# Arsenate Reductase and a Two-Helix Minibinder: A Study in Side-Chain Exchange

The target is arsenate reductase from Flavobacteriaceae; the sequence shown may be one domain of it. Every structure and binding outcome described here was computed, and none was measured in a laboratory.

Target sequence: MIVIYQHPKCKAAKKCVKILETDFKQNQEVTYEGLDVTEEDLKRIIKILDCKPIDLIKLGHTIWKTLLRFIDFSDDELIKVMLHYPLIIKSPIVINGNKAVIGRPPELIKHII

Starting binder sequence: GEAEAEFLEALFDRLLAFLFAGAEEIREEARRRGSPSEREFQREIARLQKRFERLLNELRAERRRARQ

## 1. L16D + L56V

The first variant changed Leu16 on the binder's helix 1 to aspartate and Leu56 on helix 2 to valine. Together the swaps were predicted to be severely damaging, and the starting design remained the best design so far. Leu16 had lain against the target's Lys80, Val81 and His84, while Leu56 made only marginal contact with Ile71 and Glu77. The variant was not placed with confidence, so its new contacts cannot be read. A likely reason is that aspartate put a charge where a greasy side chain had been buried, though the pair was not separated.

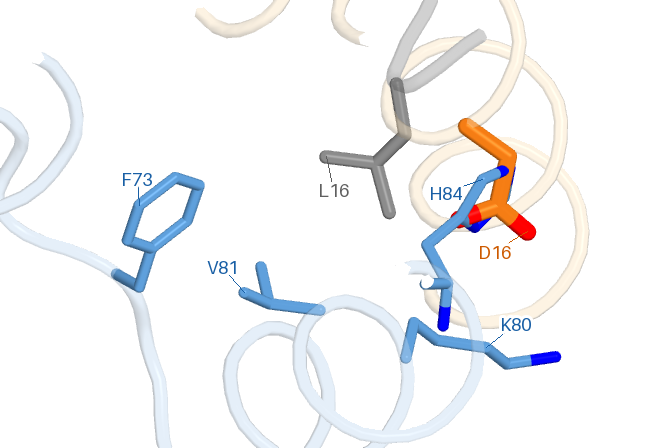
L16D, with the old side chain in gray, the new one in orange and target residues Phe73, Lys80, Val81 and His84 in blue, laid onto the earlier design's pose. Throughout, dashed lines are the polar contacts of just the one model drawn; the description keeps to bonds found in a majority of the models.

## 2. Q49I

Here Gln49, on helix 2, became isoleucine. Predicted affinity was higher, and Ile49 was carried forward in the new best design so far. Gln49 had hydrogen-bonded to the target backbone at Thr66 and Leu67 and rested on Leu67. Isoleucine gave up those hydrogen bonds but packed against Leu67, Phe70 and Ile71. The probable explanation is that a nonpolar side chain suits this nonpolar patch better than an amide does, enough to outweigh the lost polar contacts.

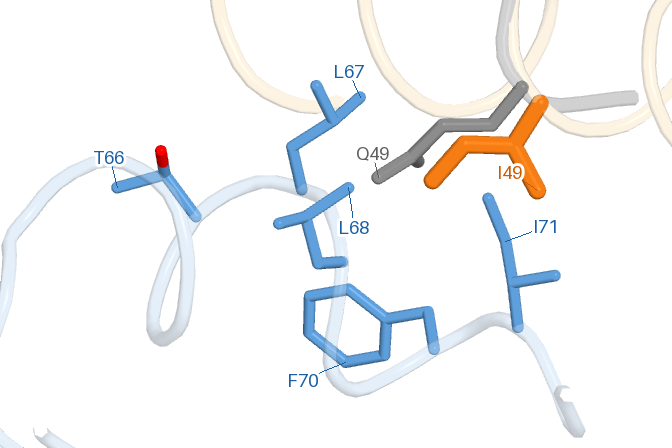
Q49I, shown with target residues Thr66, Leu67, Leu68, Phe70 and Ile71.

## 3. I45M

Ile45, also on helix 2, was exchanged for methionine. Predicted affinity was essentially unchanged, so the best design so far kept Ile45. The isoleucine had only grazed the target's Thr66 and Leu67; the longer methionine packed on both. Meanwhile, Leu16 lost its contact with Phe73 and Ile49 lost its contact with Ile71. The local gain may simply have been offset by these losses.

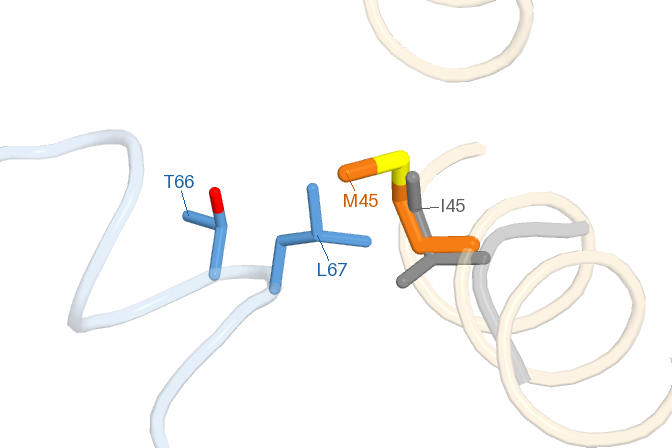
I45M, shown with target residues Thr66 and Leu67.

## 4. F20R + R27K

This variant placed arginine at Phe20 and lysine at Arg27, both on helix 1. The combination was predicted to be severely damaging and was not kept. Phe20 had packed among the target's Ile63, Leu68, His84 and Tyr85, whereas Arg27 only skimmed Ile63 and Thr66. No reliable placement emerged for the variant. Replacing an aromatic ring with a charged chain in a largely nonpolar pocket is the likelier cause, but the lysine was never tested apart from it.

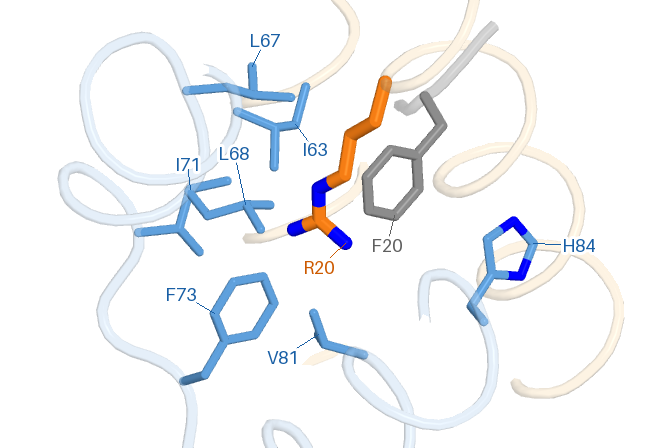
F20R, laid onto the earlier design's pose, with target residues Ile63, Leu67, Leu68, Ile71, Phe73, Val81 and His84.

## 5. R27I + R63N

Arg27 on helix 1 became isoleucine, and Arg63 on helix 2 became asparagine. The pair was predicted to be tolerated, with no real change in affinity, and the best design so far stood. Arg27's slight contact with Ile63 and Thr66 disappeared, as did the salt bridge from Arg63 to the target's Glu77. Arg60 also pairs with Glu77, which may be why losing the second arginine cost so little.

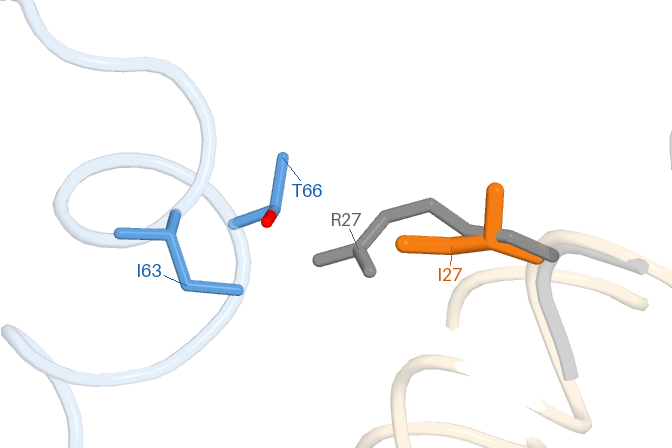
R27I, shown with target residues Ile63 and Thr66.

## 6. R60F

In this variant Arg60, on helix 2, was replaced by phenylalanine. Predicted affinity was far lower, and Arg60 stayed. The arginine had hydrogen-bonded to the target backbone at Asp72 and formed a salt bridge with Glu77. Phenylalanine can do neither with its side chain, and the variant had no trustworthy placement. The loss of positive charge beside Glu77 is a reasonable explanation.

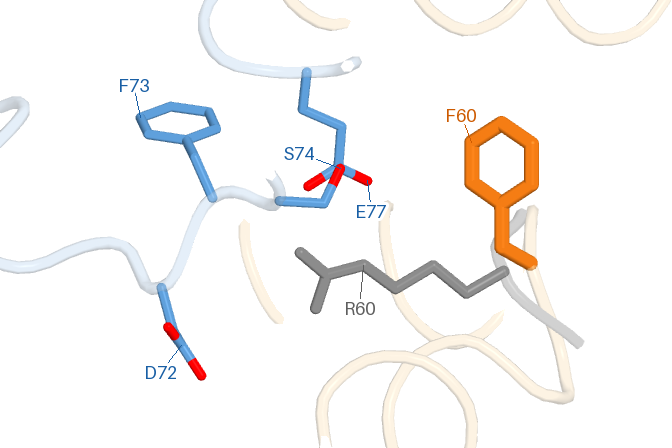
R60F, shown with target residues Asp72, Phe73, Ser74 and Glu77.

## 7. F20L

Phe20 on helix 1 was changed again, this time to leucine alone. The swap was predicted to be damaging, and the best design so far retained phenylalanine. Leucine still touched Ile63 but no longer reached Leu68, His84 or Tyr85. Nearby, Leu16 lost Phe73 and Lys80, and Ile49 lost Ile71. Leucine is nonpolar too, so the shortfall probably reflects its smaller size and missing aromatic ring.

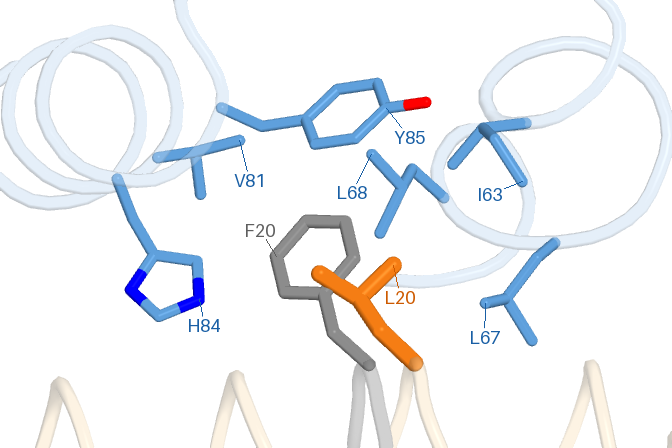
F20L, shown with target residues Ile63, Leu67, Leu68, Val81, His84 and Tyr85.

## 8. I49M

Position 49 on helix 2 was revisited, with methionine in place of isoleucine. Predicted affinity dropped sharply, and Ile49 was kept. Methionine still packed on Leu67 and Ile71 but lost Phe70, and Leu19 lost its contact with Ile71. The backbone of the binder's Asp13 gained a hydrogen bond to His84. These modest changes do not fully explain so large a fall; the longer, unbranched side chain may fit less well here.

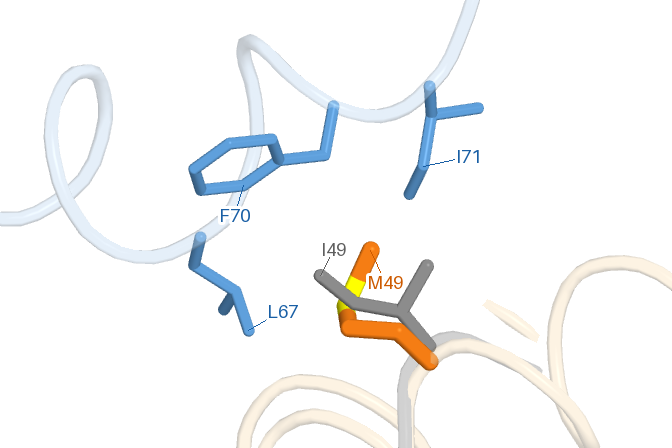
I49M, shown with target residues Leu67, Phe70 and Ile71.

## 9. F12A + A23R

Two helix 1 swaps were combined: Phe12 to alanine and Ala23 to arginine. They were predicted to be severely damaging together, so neither was adopted. Phe12 had covered the target's Phe73, Glu77 and Lys80, and Ala23 had sat against Leu67. The variant could not be placed reliably. Alanine removes most of the phenylalanine's contact surface, while arginine brings bulk and charge to a small site; either could be responsible.

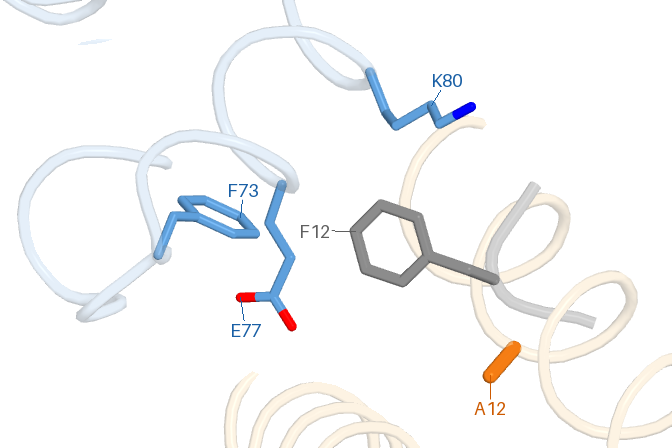
F12A, laid onto the earlier design's pose, with target residues Phe73, Glu77 and Lys80.

## 10. E9D + R27I

Glu9 was shortened to aspartate, and Arg27 again became isoleucine, both on helix 1. The pair was predicted to be advantageous, and both swaps were carried forward. Asp9 kept the salt bridge to the target's Lys80 and also packed against it, though it lay close to the like-charged Glu39. Asp13 gained a hydrogen bond to His84, while Leu16 lost Lys80. Ile27 made no lasting contact. The closer engagement of Lys80 may have helped, but the two swaps were not tested separately.

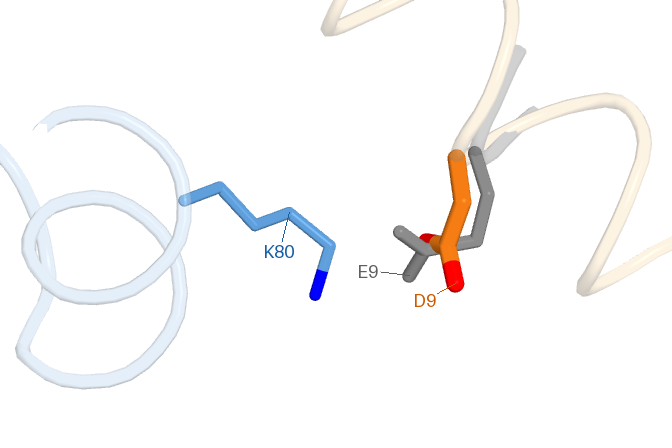
E9D, shown with target residue Lys80.

## 11. F12P + R60K

Proline replaced Phe12 on helix 1, and lysine replaced Arg60 on helix 2. Predicted affinity was far lower, leaving the best design so far unchanged. Pro12 made no steady contact, although neighboring Leu11 took up Phe73, Glu77 and Lys80. Lys60 kept the salt bridge to Glu77 but lost the hydrogen bond to the backbone of Asp72, and Arg63 lost its own bridge to Glu77. Proline commonly disrupts helices, a plausible contributor, but the blame cannot be divided.

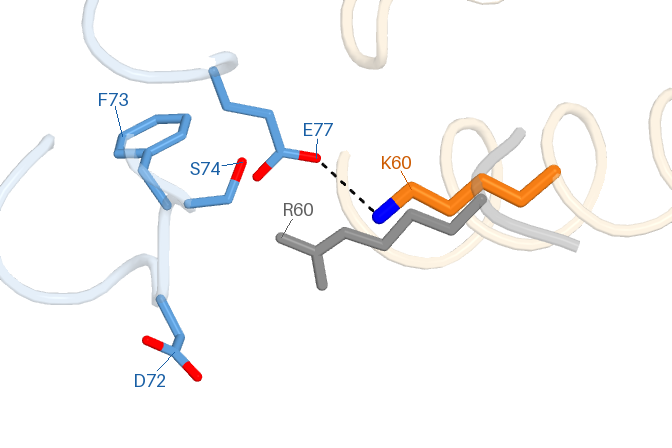
R60K, shown with target residues Asp72, Phe73, Ser74 and Glu77.

## 12. I45M + N57A

Methionine returned at position 45, now alongside alanine at Asn57; both sites are on helix 2. The variant was predicted to be about equal to the best design so far, which was retained. Met45 merely brushed Thr66 and Leu67, as Ile45 had, and position 57 had no steady contact before or after. Elsewhere, Leu16 gained Lys80 and Phe41 gained Thr66. Swaps at the margin of the interface would be expected to matter little.

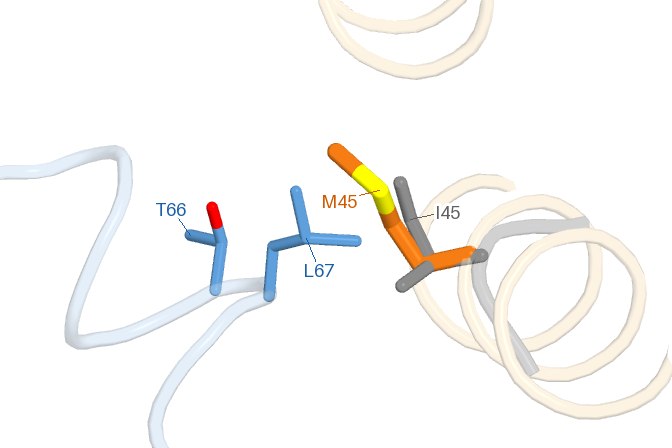
I45M, shown with target residues Thr66 and Leu67.

## 13. G1S + A17R

Gly1, in the loop at the start of the binder, became serine, and Ala17 on helix 1 became arginine. Both were predicted to be tolerated, with no meaningful gain, and were not carried forward. Ser1 touched nothing. Arg17 packed on His84, which Ala17 had scarcely met, but Asp13 lost its hydrogen bond to that histidine and Ala23 lost Leu67. The new contact may have been paid for by those losses.

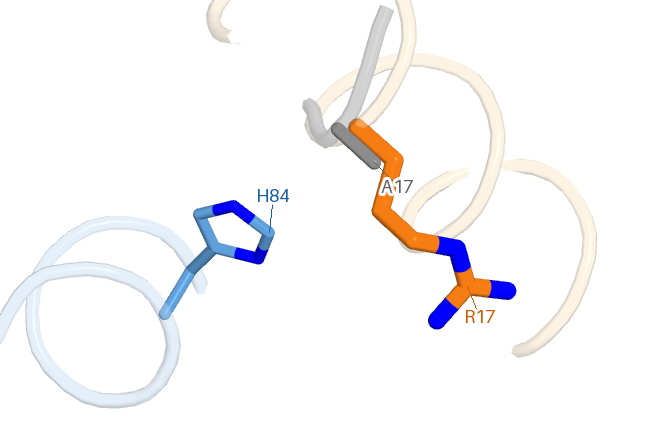
A17R, shown with target residue His84.

## 14. A23G + I45M

Ala23 on helix 1 was trimmed to glycine, with methionine once more at position 45 on helix 2. Predicted affinity held level, and the best design so far was left as it was. Gly23 only skimmed Ile63 and Leu67, where alanine had packed on Leu67. Met45 did pack on Leu67, and Phe41 gained Thr66. These contacts may have compensated for the missing methyl group.

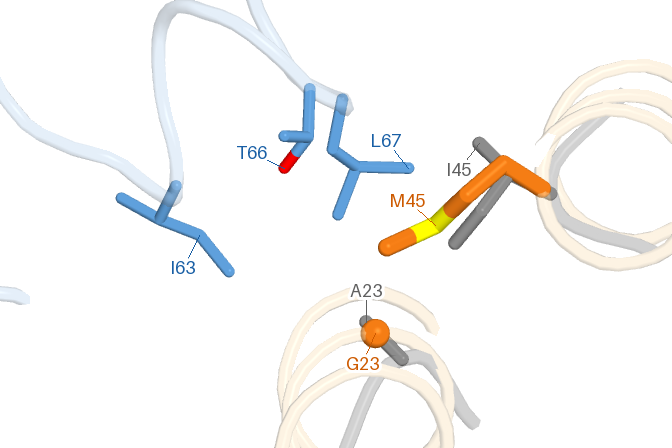
A23G and I45M, shown with target residues Ile63, Thr66 and Leu67.

## 15. R60E

Arg60 on helix 2 was exchanged for glutamate, reversing its charge. The swap was predicted to be severely damaging, and arginine was retained. Glu60 lost both the hydrogen bond to the backbone of Asp72 and the salt bridge to Glu77, and now sat near Glu77 with the same negative charge. Repulsion there is the likely reason. Asp13 also lost its hydrogen bond to His84, and Ile49 its contact with Ile71.

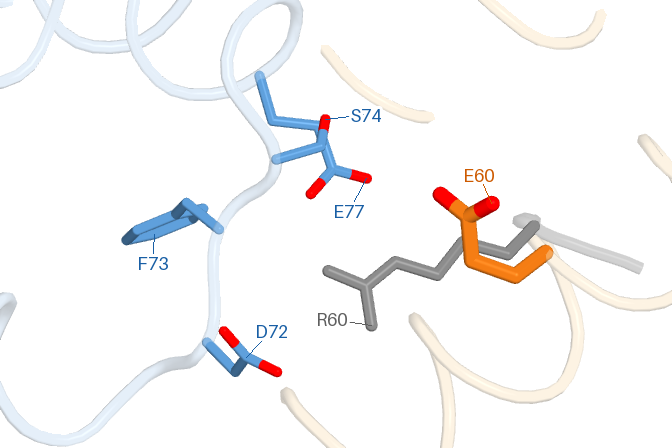
R60E, shown with target residues Asp72, Phe73, Ser74 and Glu77.

## 16. D13E + I45V

Asp13 on helix 1 was lengthened to glutamate, and Ile45 on helix 2 was trimmed to valine. The result was predicted to be neutral, so neither swap was adopted. Glu13 kept the hydrogen bond to His84 and packed on it as well; Val45 touched Thr66 and Leu67 as lightly as isoleucine had. Ala23 lost Leu67. Preserved charge and hydrogen bonding at position 13 fit the unchanged outcome.

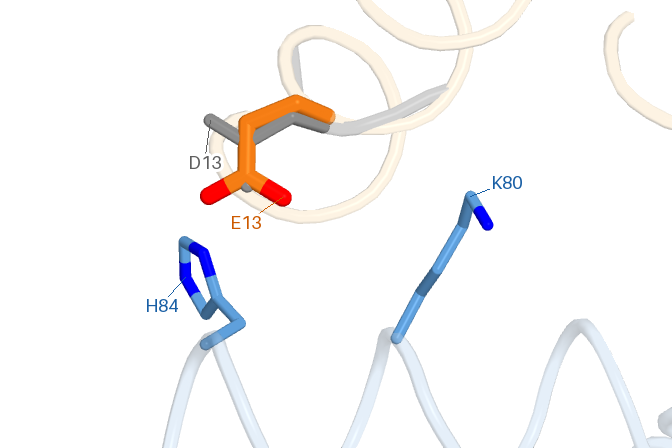
D13E, shown with target residues Lys80 and His84.

## The overall best design

The best design overall carries Q49I + E9D + R27I, and its predicted affinity is far higher than that of the starting design.

Final binder sequence: GEAEAEFLDALFDRLLAFLFAGAEEIIEEARRRGSPSEREFQREIARLIKRFERLLNELRAERRRARQ

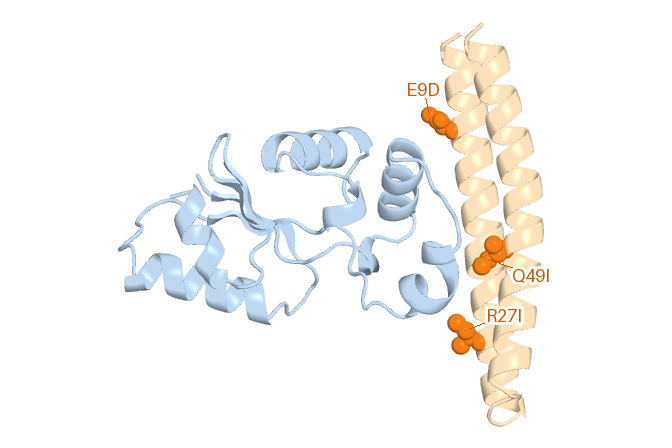
The whole final complex, with the target in pale blue, the binder in pale orange and the side chains that differ from the start as orange spheres.

## What this target wants from a binder

The predictions favor a nonpolar core flanked by well-placed charges. Position 20 wants phenylalanine against Ile63, Leu68, His84 and Tyr85: leucine alone was worse, and arginine failed in company with another swap. Position 49 wants isoleucine over Leu67, Phe70 and Ile71; both glutamine and methionine were predicted to be weaker. Leu16 and Phe12 also appear important, but every swap there was tested alongside another.

Position 60 wants arginine, which serves both the backbone of Asp72 and the acid of Glu77. Phenylalanine and glutamate each failed alone, while lysine was tried only with a proline at position 12. An acid at position 9 suits Lys80, with aspartate possibly better than glutamate, and either acid seems to serve at position 13 near His84.

Positions 45 and 27 look permissive, and Arg63 may be dispensable while Arg60 remains. What the predictions advise against is charge within the nonpolar core, negative charge beside Glu77 and, more tentatively, proline at position 12 or a bulky charged residue at position 23.